User: An arginine on a helix of MmfL, a Streptomyces lactone biosynthesis protein, sits ringed by acidic side chains from an 82-residue minibinder.

Target: MLSDADRVADDHFRVTALWHRDHYLGHMNSDVCDPVLLAETARQAAIHLSHRFYGVPFGHPFVMHELTVDLDTPLPGLSADAPPVTLETRFHRQGEGRRIVTTMESVVDVGGRRLGRARVRWAVLDPRRYALLRKRAVTAASPGAVGGDAAPLAPSRVGHRLDRDVLLAADPAHPGQWWLRLDPRHPVLFDHPSDHIPGMALVEAFRQMSTVLAQDAPAAGASARRHPSALSVAFTSFGELDLPVRLTAEPADDEEAVPGAVLLLRAVQAERELAHARVRHPALHGTRSRQEAAC

Starting binder: MIKLYKTEVDLSDLDDDNDKGLDILEKVAEYFDELFEKAKKNGNKYVYFQLNEDTIDVVIDNEEKSKEYAKKIEKKLKKEMS

The two are predicted to dock like this:
């Protein structure tokens, strides 16, 4: 995915990427790339730059706090020649000692055109601290009725072709809510061992939820097949691989962090929030738009 | 019904930038093992303890049990921090 990275000045970098049709979850169903591909590109850039230019040791866990993509213009499709993708990045560090939090802010250019921004915020933990934060004791729950036997959505409902790429399962008892469906053998989402739910699995689940909701919207049309134009994910807790995750959606109540956000999506496990997302989607209209129309 | 209870002790007051802070967290994590085994012996079907940056999350079968175990953890943590 990443092809080059250069230091331009202190805390300023230029990262180049090449996107192919089969890169990351196979983002191939339209003339427009899925913003999750950009989110993954930004995440990989943040990790690479940290190791190469900030001396972060390999094997130290990166704990994601935020992953945001915000597009002014849709990403181009991958059916054409693959133009270079450039992230012009800036690092900011806050805090002291083991409480340092790093933010990478990026401007995204594709083929020389500015398309939007990406932001990644994370902490790097030493392995001893990580082991303590991962200390848990769990009596295994029966997953049968809570997620293990739930029917997956059809791949086309979530913008995919393959059943293994579907991360949503229906909850017949609660229409409009879903269970997270995760295959630990998934070649992309589990391309390396993990003792917790990968943050990118939650990002993709939130994207799939936004696609389902866009398809079901009253004014759905060609826009229902488009991707969100902004997706901002905040990660709040580690997700355990052996416990069910409930996925919920409600209207966004705050547009300050993501201008024009219409959805607030949540992932909850054992009554703990794992992550939430604010989403702007061209096929969806928020409470604010509905309110203005009624006046 | 499963209910989350968060401890009232704020872990942000703990200086964990050095081995002393990590030693305290390790003792609390060892105490999780003791409480887990007690809960299993009592027949609790759902038990989960999670150490976060600021708080400790406790989820056991019901809110009353979660609060009880959270108070035990808070007492242990205050003792180790003193």
């Amino acid at each position: 995915m990443l092809s080059d990275a250069d230091r331009v000045a202190d805390d300023h970098f230029r990262v180049t990427a090449l996107w192919h049709r089969d890169h990351y979850l196979g983002h191939m169903n339209s003339d427009v790339c899925d913003p999750v591909l950009l989110a993954e590109t930004a995440r990989q850039a943040a990790i690479h730059l940290s190791h190469r230019f900030y001396g972060v040791p390999f094997g130290h866990p990166f704990v994601m706090h935020e992953l945001t993509v915000d597009l002014d213009t849709p990403l181009p499709g991958l059916s054409a020649d693959a133009p270079p993708v450039t992230l012009e990045t800036r690092f900011h560090r806050q805090g002291e000692g083991r409480r340092i939090v790093t933010t990478m802010e990026s401007v995204v250019d594709v083929g020389g055109r500015r398309l939007g921004r990406a932001r990644v915020r994370w902490a790097v933990l030493d392995p001893r601290r990580y082991a303590l934060l991962r200390k848990r004791a769990v009596t295994a729950a029966s997953p049968g009725a809570v997620g293990g036997d739930a029917a997956p959505l059809a791949p086309s409902r979530v913008g995919h072709r393959l059943d293994r790429d579907v991360l949503l399962a229906a909850d017949p008892a609660h229409p409009g809510q879903w269970w997270l469906r995760l295959d630990p053998r998934h070649p992309v989402l589990f391309d390396h061992p993990s003792d917790h739910i990968p943050g990118m699995a939650l990002v993709e689940a939130f994207r799939q939820m936004s696609t389902v909701l866009a398809q079901d919207a009253p004014a759905a049309g060609a826009s229902a097949r488009r991707h969100p134009s902004a997706l901002s994910v905040a990660f709040t807790s580690f997700g355990e691989l052996d416990l069910p995750v409930r996925l919920t959606a409600e209207p966004a109540d705050d547009e300050e962090a993501v201008p024009g956000a219409v959805l607030l999506l949540r992932a909850v496990q054992a009554e703990r929030e794992l992550a939430h997302a604010r989403v702007r989607h061209p096929a969806l209209h928020g409470t604010r738009s509905r309110q203005e129309a009624a006046c | 019904m499963i209910k989350l209870y968060k401890t009232e002790v704020d872990l942000s007051d703990l200086d964990d930038d050095n081995d002393k802070g990590l030693d305290i967290l390790e003792k609390v994590a060892e105490y999780f093992d003791e409480l887990f085994e007690k809960a299993k012996k009592n027949g609790n079907k759902y038990v989960y303890f999670q150490l976060n940056e600021d708080t400790i999350d406790v989820v056991i079968d019901n809110e009353e049990k979660s609060k009880e175990y959270a108070k035990k953890i808070e007492k242990k943590l205050k003792k180790e921090m003193s």

How does the rest fit?

Advisor: That arginine is the target's Arg128, facing the binder's first helix. Nearby, the binder's second strand runs beside the target's Ala137 to Thr139. Every structure and binding change here is computed, not measured. Each trial modifies the incumbent, the best design so far.

User: Tell me if L14Q/E26I/F36I compromises binding.

Advisor: Yes, predicted binding suffers. The binder's Glu26 originally pairs with the target's Arg128, Phe36 rests on its Ala137 and Val138, and Leu14 grazes its Arg99. Isoleucine cannot form that salt bridge, but the variant has no reliable pose, so the cause is uncertain.

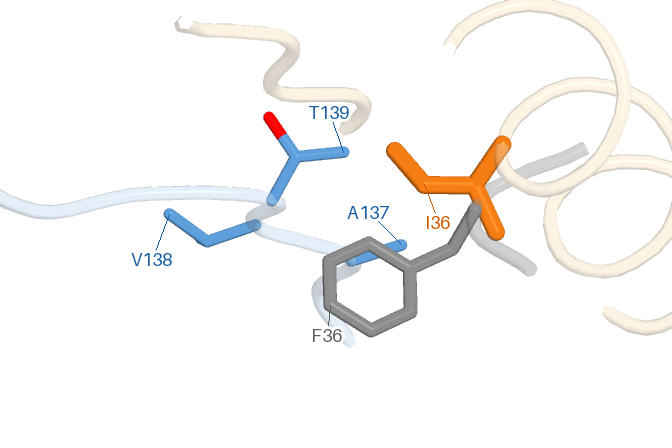
F36I beside the target's Ala137, Val138 and Thr139, with the old side chain gray, the new orange and target residues blue. Here and below, any dashes link polar atoms that lie close in one sampled model; the text follows the consensus of the predictions, so the two can differ.

User: Would the L22E variant outcompete the incumbent?

Advisor: Plausibly not; they are predicted to be evenly matched. Leucine lies against the target's Arg128 and Arg129. Glutamate forms salt bridges with Arg98 and Arg129, but approaches the target's Asp126, where repulsion may offset the gain.

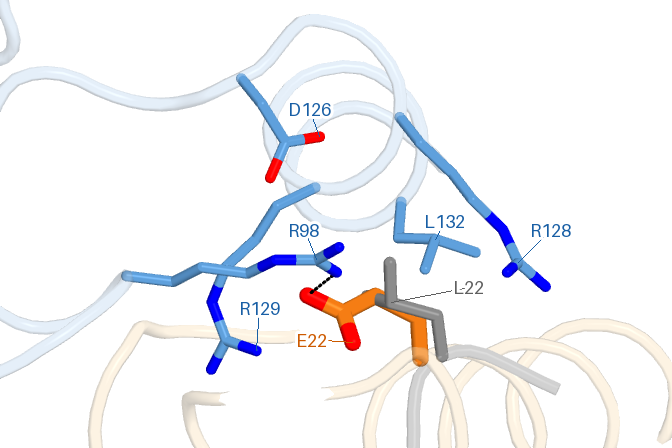
L22E among the target's Arg98, Asp126, Arg128, Arg129 and Leu132.

User: Is L25V/K45Y harmful or helpful to the complex?

Advisor: Harmful, by prediction. The binder's Leu25 and Lys45 only brush the target's Leu132 and Thr139, respectively. The variant cannot be placed confidently, and those light contacts don't explain the loss.

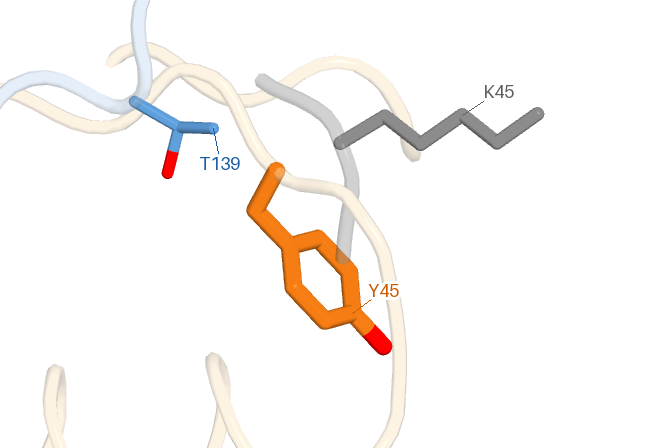
K45Y near the target's Thr139, with the variant laid onto the earlier pose.

User: Claim: the D17P variant and the incumbent bind about equally. True or false?

Advisor: True, as modelled. Aspartate and proline both just skim the target's Arg98 from a binder loop, so there seems little to lose.

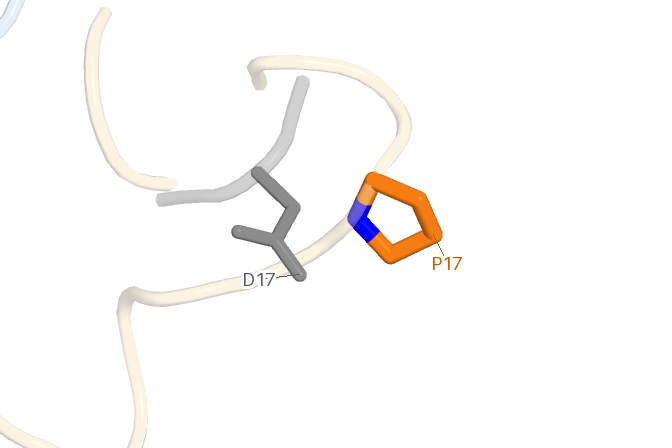
D17P, with the old binder laid onto the new pose and no target residue close enough to draw.

User: Tell me if L14Y/D16E/F36Y compromises binding.

Advisor: No, predicted binding is intact. The binder's Tyr36 covers the target's Ala137 and Val138 as phenylalanine does, and Tyr14 makes no lasting contact. Glu16 loses aspartate's salt bridges to the target's Arg99 and Arg129, but the binder's Asp15 picks up Arg99, perhaps compensating.

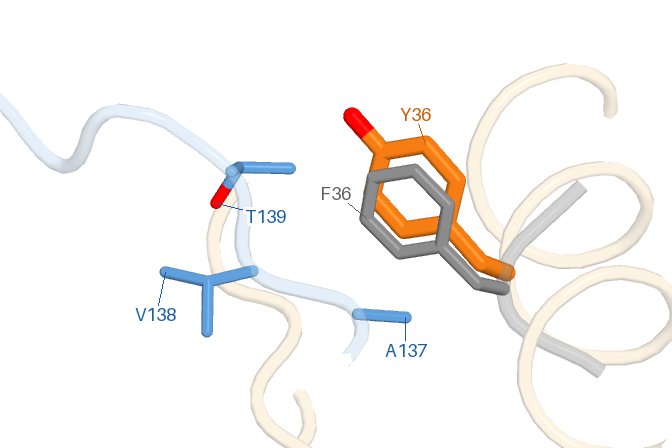
F36Y against the target's Ala137, Val138 and Thr139.

User: Would D16E/D17N outcompete the incumbent?

Advisor: Plausibly not; the prediction is about level. Neither new loop residue holds the target, but the binder's Glu53 now pairs with the target's Arg99. Different acids seem able to serve that arginine.

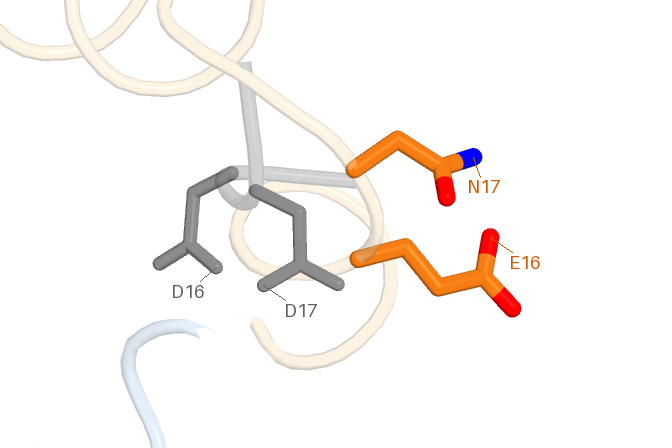
D16E/D17N, with the old binder laid onto the new pose and no target residue within drawing range.

User: Is Y48L harmful or helpful?

Advisor: Neither; it is computed as roughly neutral. On the binder's second strand, Tyr48 contacts the target's Val138, Glu240 and Leu243 and hydrogen-bonds to Arg272. The smaller leucine touches Arg136 and Arg272, so that hydrogen bond appears dispensable.

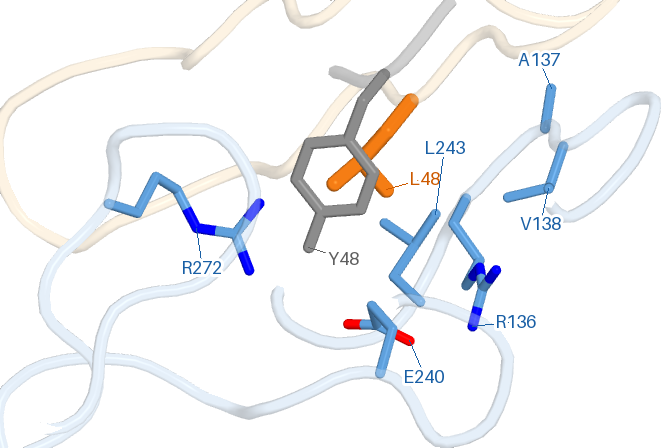
Y48L amid the target's Arg136, Val138, Glu240, Leu243 and Arg272.

User: Claim: K3E/Y48W/E53K and the incumbent bind about equally. True or false?

Advisor: True, in the prediction. The binder's Trp48 keeps tyrosine's packing partners and adds the target's Arg136, but lacks the hydrogen bond. Binder position 3 stays off the target, and 53 remains marginal.

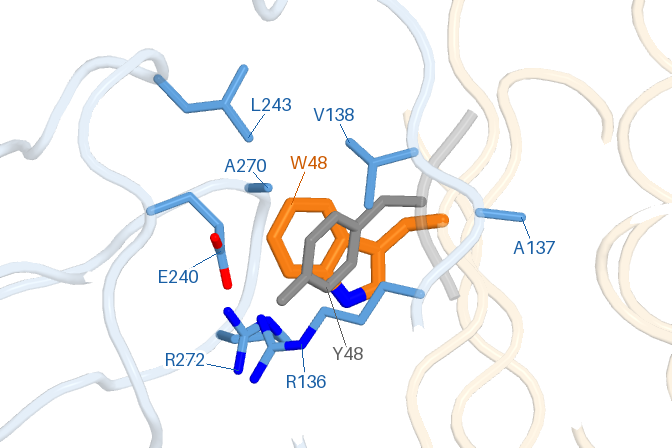
Y48W amid the target's Arg136, Val138, Glu240, Leu243 and Arg272.

User: Tell me if Y48F compromises binding.

Advisor: It doesn't; it strengthens predicted binding, and this variant becomes the incumbent. Phenylalanine gives up the hydrogen bond to the target's Arg272, keeps the packing and reaches Ala270. This partly greasy patch probably suits a plain ring, filling it better than leucine without a polar group to accommodate.

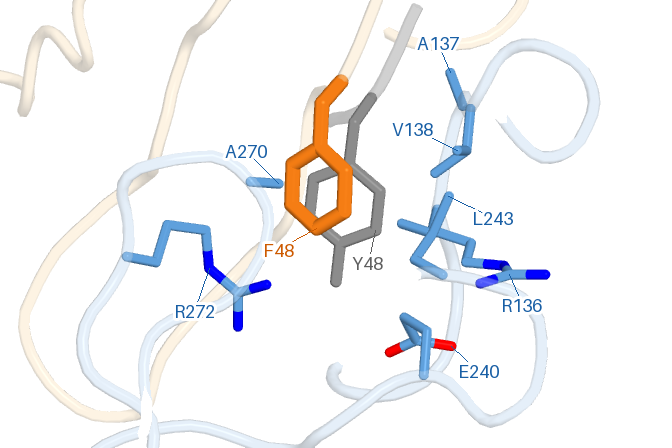
Y48F beside the target's Val138, Glu240, Leu243, Ala270 and Arg272.

User: Would D23S outcompete the incumbent?

Advisor: No, it is predicted to lose. Short, uncharged serine drops aspartate's salt bridge to the target's Arg128, and the binder's Glu26 loses its own as well. These helix acids seem to hold the arginine together.

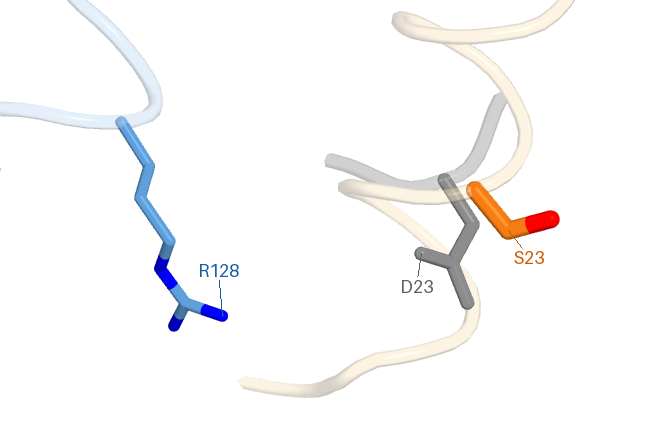
D23S near the target's Arg128.

User: Is D17Y/Y46F harmful or helpful?

Advisor: Very helpful, by prediction, and both mutations carry forward. The binder's Tyr17 trades a hydrogen bond to the target's Arg98 backbone for packing on Arg99. Where the binder's Tyr46 meets only the target's Ala270, phenylalanine also reaches Val138 and Leu243. A ring against arginine and fuller nonpolar contact could each contribute.

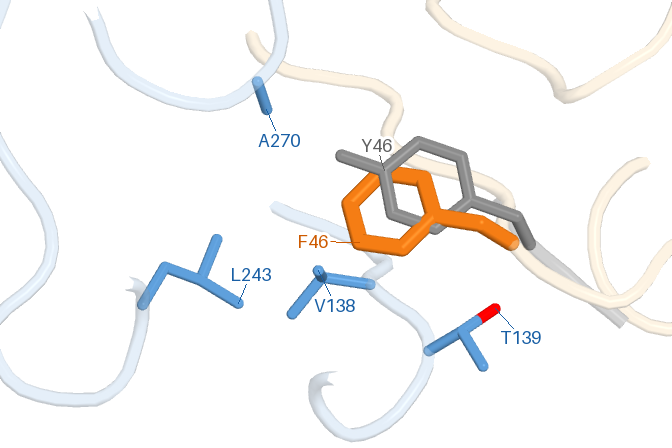
Y46F against the target's Val138, Thr139, Leu243 and Ala270.

User: Claim: V47H/L51V and the incumbent bind about equally. True or false?

Advisor: False; the variant is predicted to bind far worse. Histidine loses the backbone hydrogen bonds joining the binder's Val47 to the target's Thr139. At 51, the shorter valine keeps the target's Leu132 but misses Leu133. Weakened strand pairing is a plausible cause, though either mutation may matter.

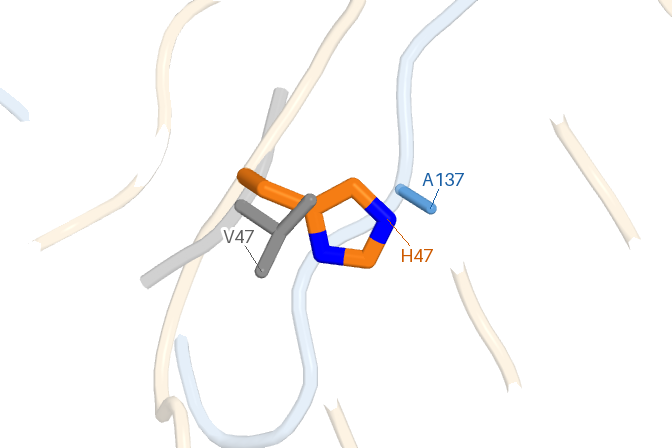
V47H near the target's Ala137, with the old binder laid onto the new pose.

User: Tell me if L22E/F49M/Q50K compromises binding.

Advisor: Yes, predicted binding falls sharply. The binder's Glu22 again pairs with the target's Arg98 and Arg129. Lys50, replacing a loosely engaged glutamine, meets the target's Arg136, Glu240 and Phe238 backbone. Met49 loses phenylalanine's backbone hydrogen bond to the target's Ala137, which may loosen the paired strands.

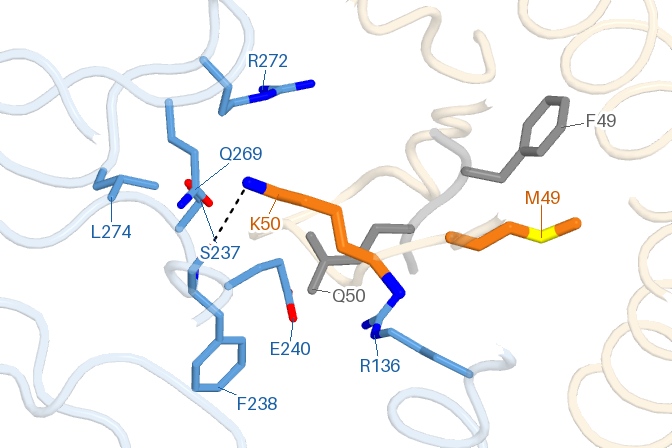
Q50K and F49M near the target's Arg136, Phe238, Glu240 and Arg272.

User: Would I2K/Y17E/F49Y outcompete the incumbent?

Advisor: No, it is predicted to lose badly. The binder's Glu17 shifts to the target's Gly97 and Arg98, giving up the ring's contact with Arg99. Tyr49 keeps the backbone bond to the target's Ala137, and Lys2 makes no stable contact. Losing Tyr17 may matter, but nothing isolates it.

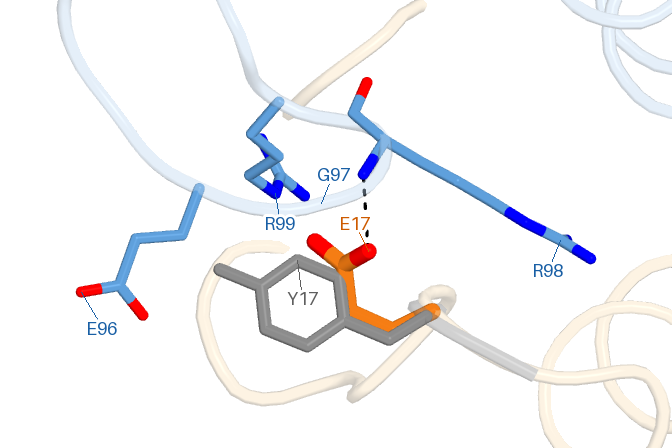
Y17E beside the target's Glu96, Gly97, Arg98 and Arg99.

User: Is L22E/Q50K/K78E harmful or helpful?

Advisor: Helpful, as computed, making this the incumbent. The binder's Glu22 bridges to the target's Arg98, Arg128 and Arg129. Lys50 hydrogen-bonds to the target's Leu133 backbone and lies along Arg136 and Arg272, despite Arg134's like charge nearby. Binder position 78 stays out of contact. The earlier trial containing L22E/Q50K had F49M instead of K78E, which casts suspicion on the methionine without settling the credit here.

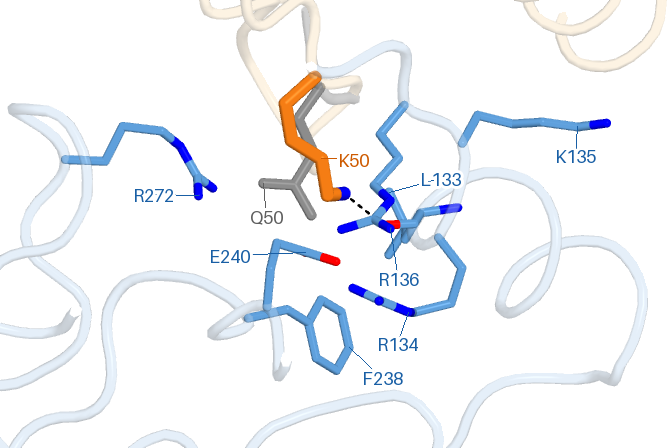
Q50K among the target's Leu133, Arg134, Arg136 and Arg272.

User: Claim: I2F/K50W and the incumbent bind about equally. True or false?

Advisor: False; modelled binding is much weaker. The binder's Phe2 gains contact with the target's Pro143. Trp50 hydrogen-bonds to the target's Glu240 instead of Leu133, and neighbouring Leu51 loses its backbone bond to the target's Lys135. The bulky ring may disturb the strand, though I2F could share the blame.

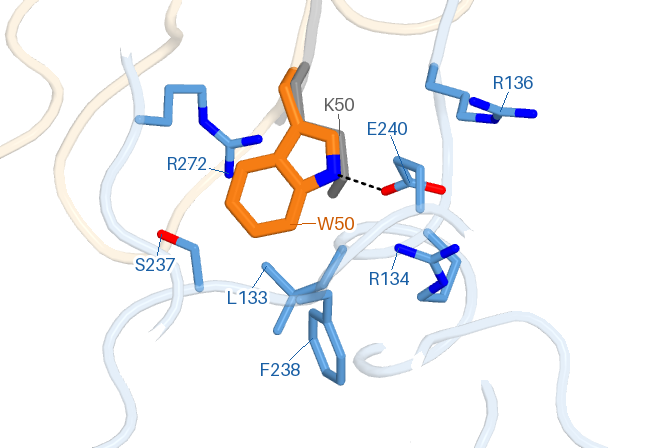
K50W near the target's Leu133, Arg136, Glu240 and Arg272.

User: Tell me if Y17D/E22L/F46Y compromises binding.

Advisor: Yes, severely, in the prediction. The binder's Asp17 loses tyrosine's packing on the target's Arg98, Arg99 and Arg129, and Leu22 cannot form glutamate's salt bridges. Tyr46 leaves the target's Val138, Leu243 and Ala270 for Pro143. Any of these losses could contribute.

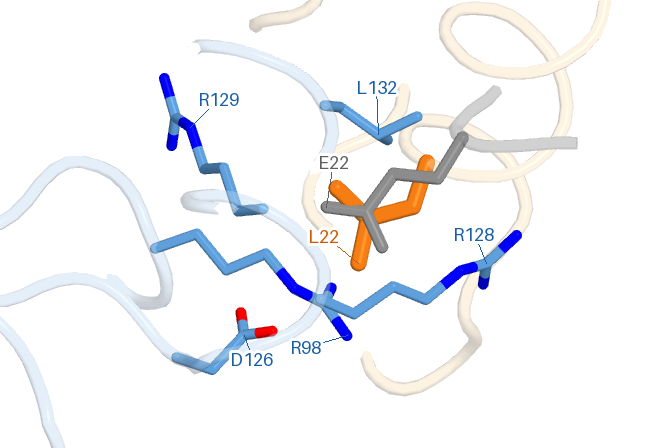
E22L among the target's Arg98, Asp126, Arg128, Arg129 and Leu132.

User: Which design comes out best, and what does this target want?

Advisor: The best carries D17Y/L22E/Y46F/Y48F/Q50K/K78E. It has a confidently modelled interface and is predicted to bind far better than the start.

Final binder: MIKLYKTEVDLSDLDDYNDKGEDILEKVAEYFDELFEKAKKNGNKFVFFKLNEDTIDVVIDNEEKSKEYAKKIEKKLEKEMS

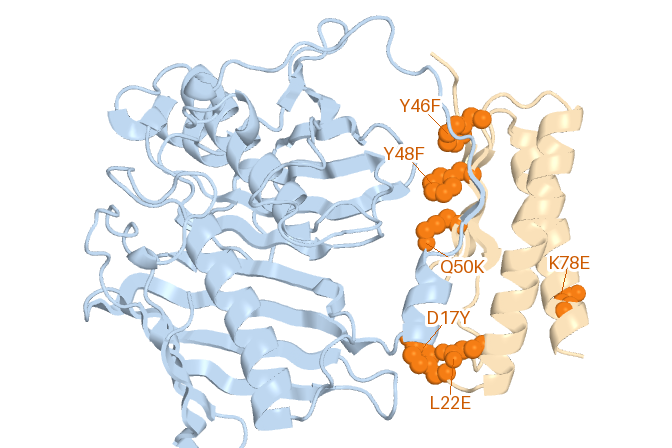
The whole final complex, with the target pale blue, the binder pale orange and side chains that differ from the start as orange spheres.

The predictions favor binder acids around the target's Arg128, especially Asp23, supported by Asp19 and Glu26. Glu22 fits there too, although alone it is neutral. They favor phenylalanine at binder positions 46 and 48, over the target's Val138, Leu243 and Ala270, and Tyr17 against its Arg98, Arg99 and Arg129. Only Phe48's benefit is shown in isolation.

They also favor keeping the binder's Val47, Phe49 and Leu51, whose backbones pair with the target's Thr139, Ala137 and Lys135, with flexible lysine at 50. Avoid removing Asp23's charge and, more tentatively, swapping Tyr17 for an acid or making strand mutations that break those backbone bonds.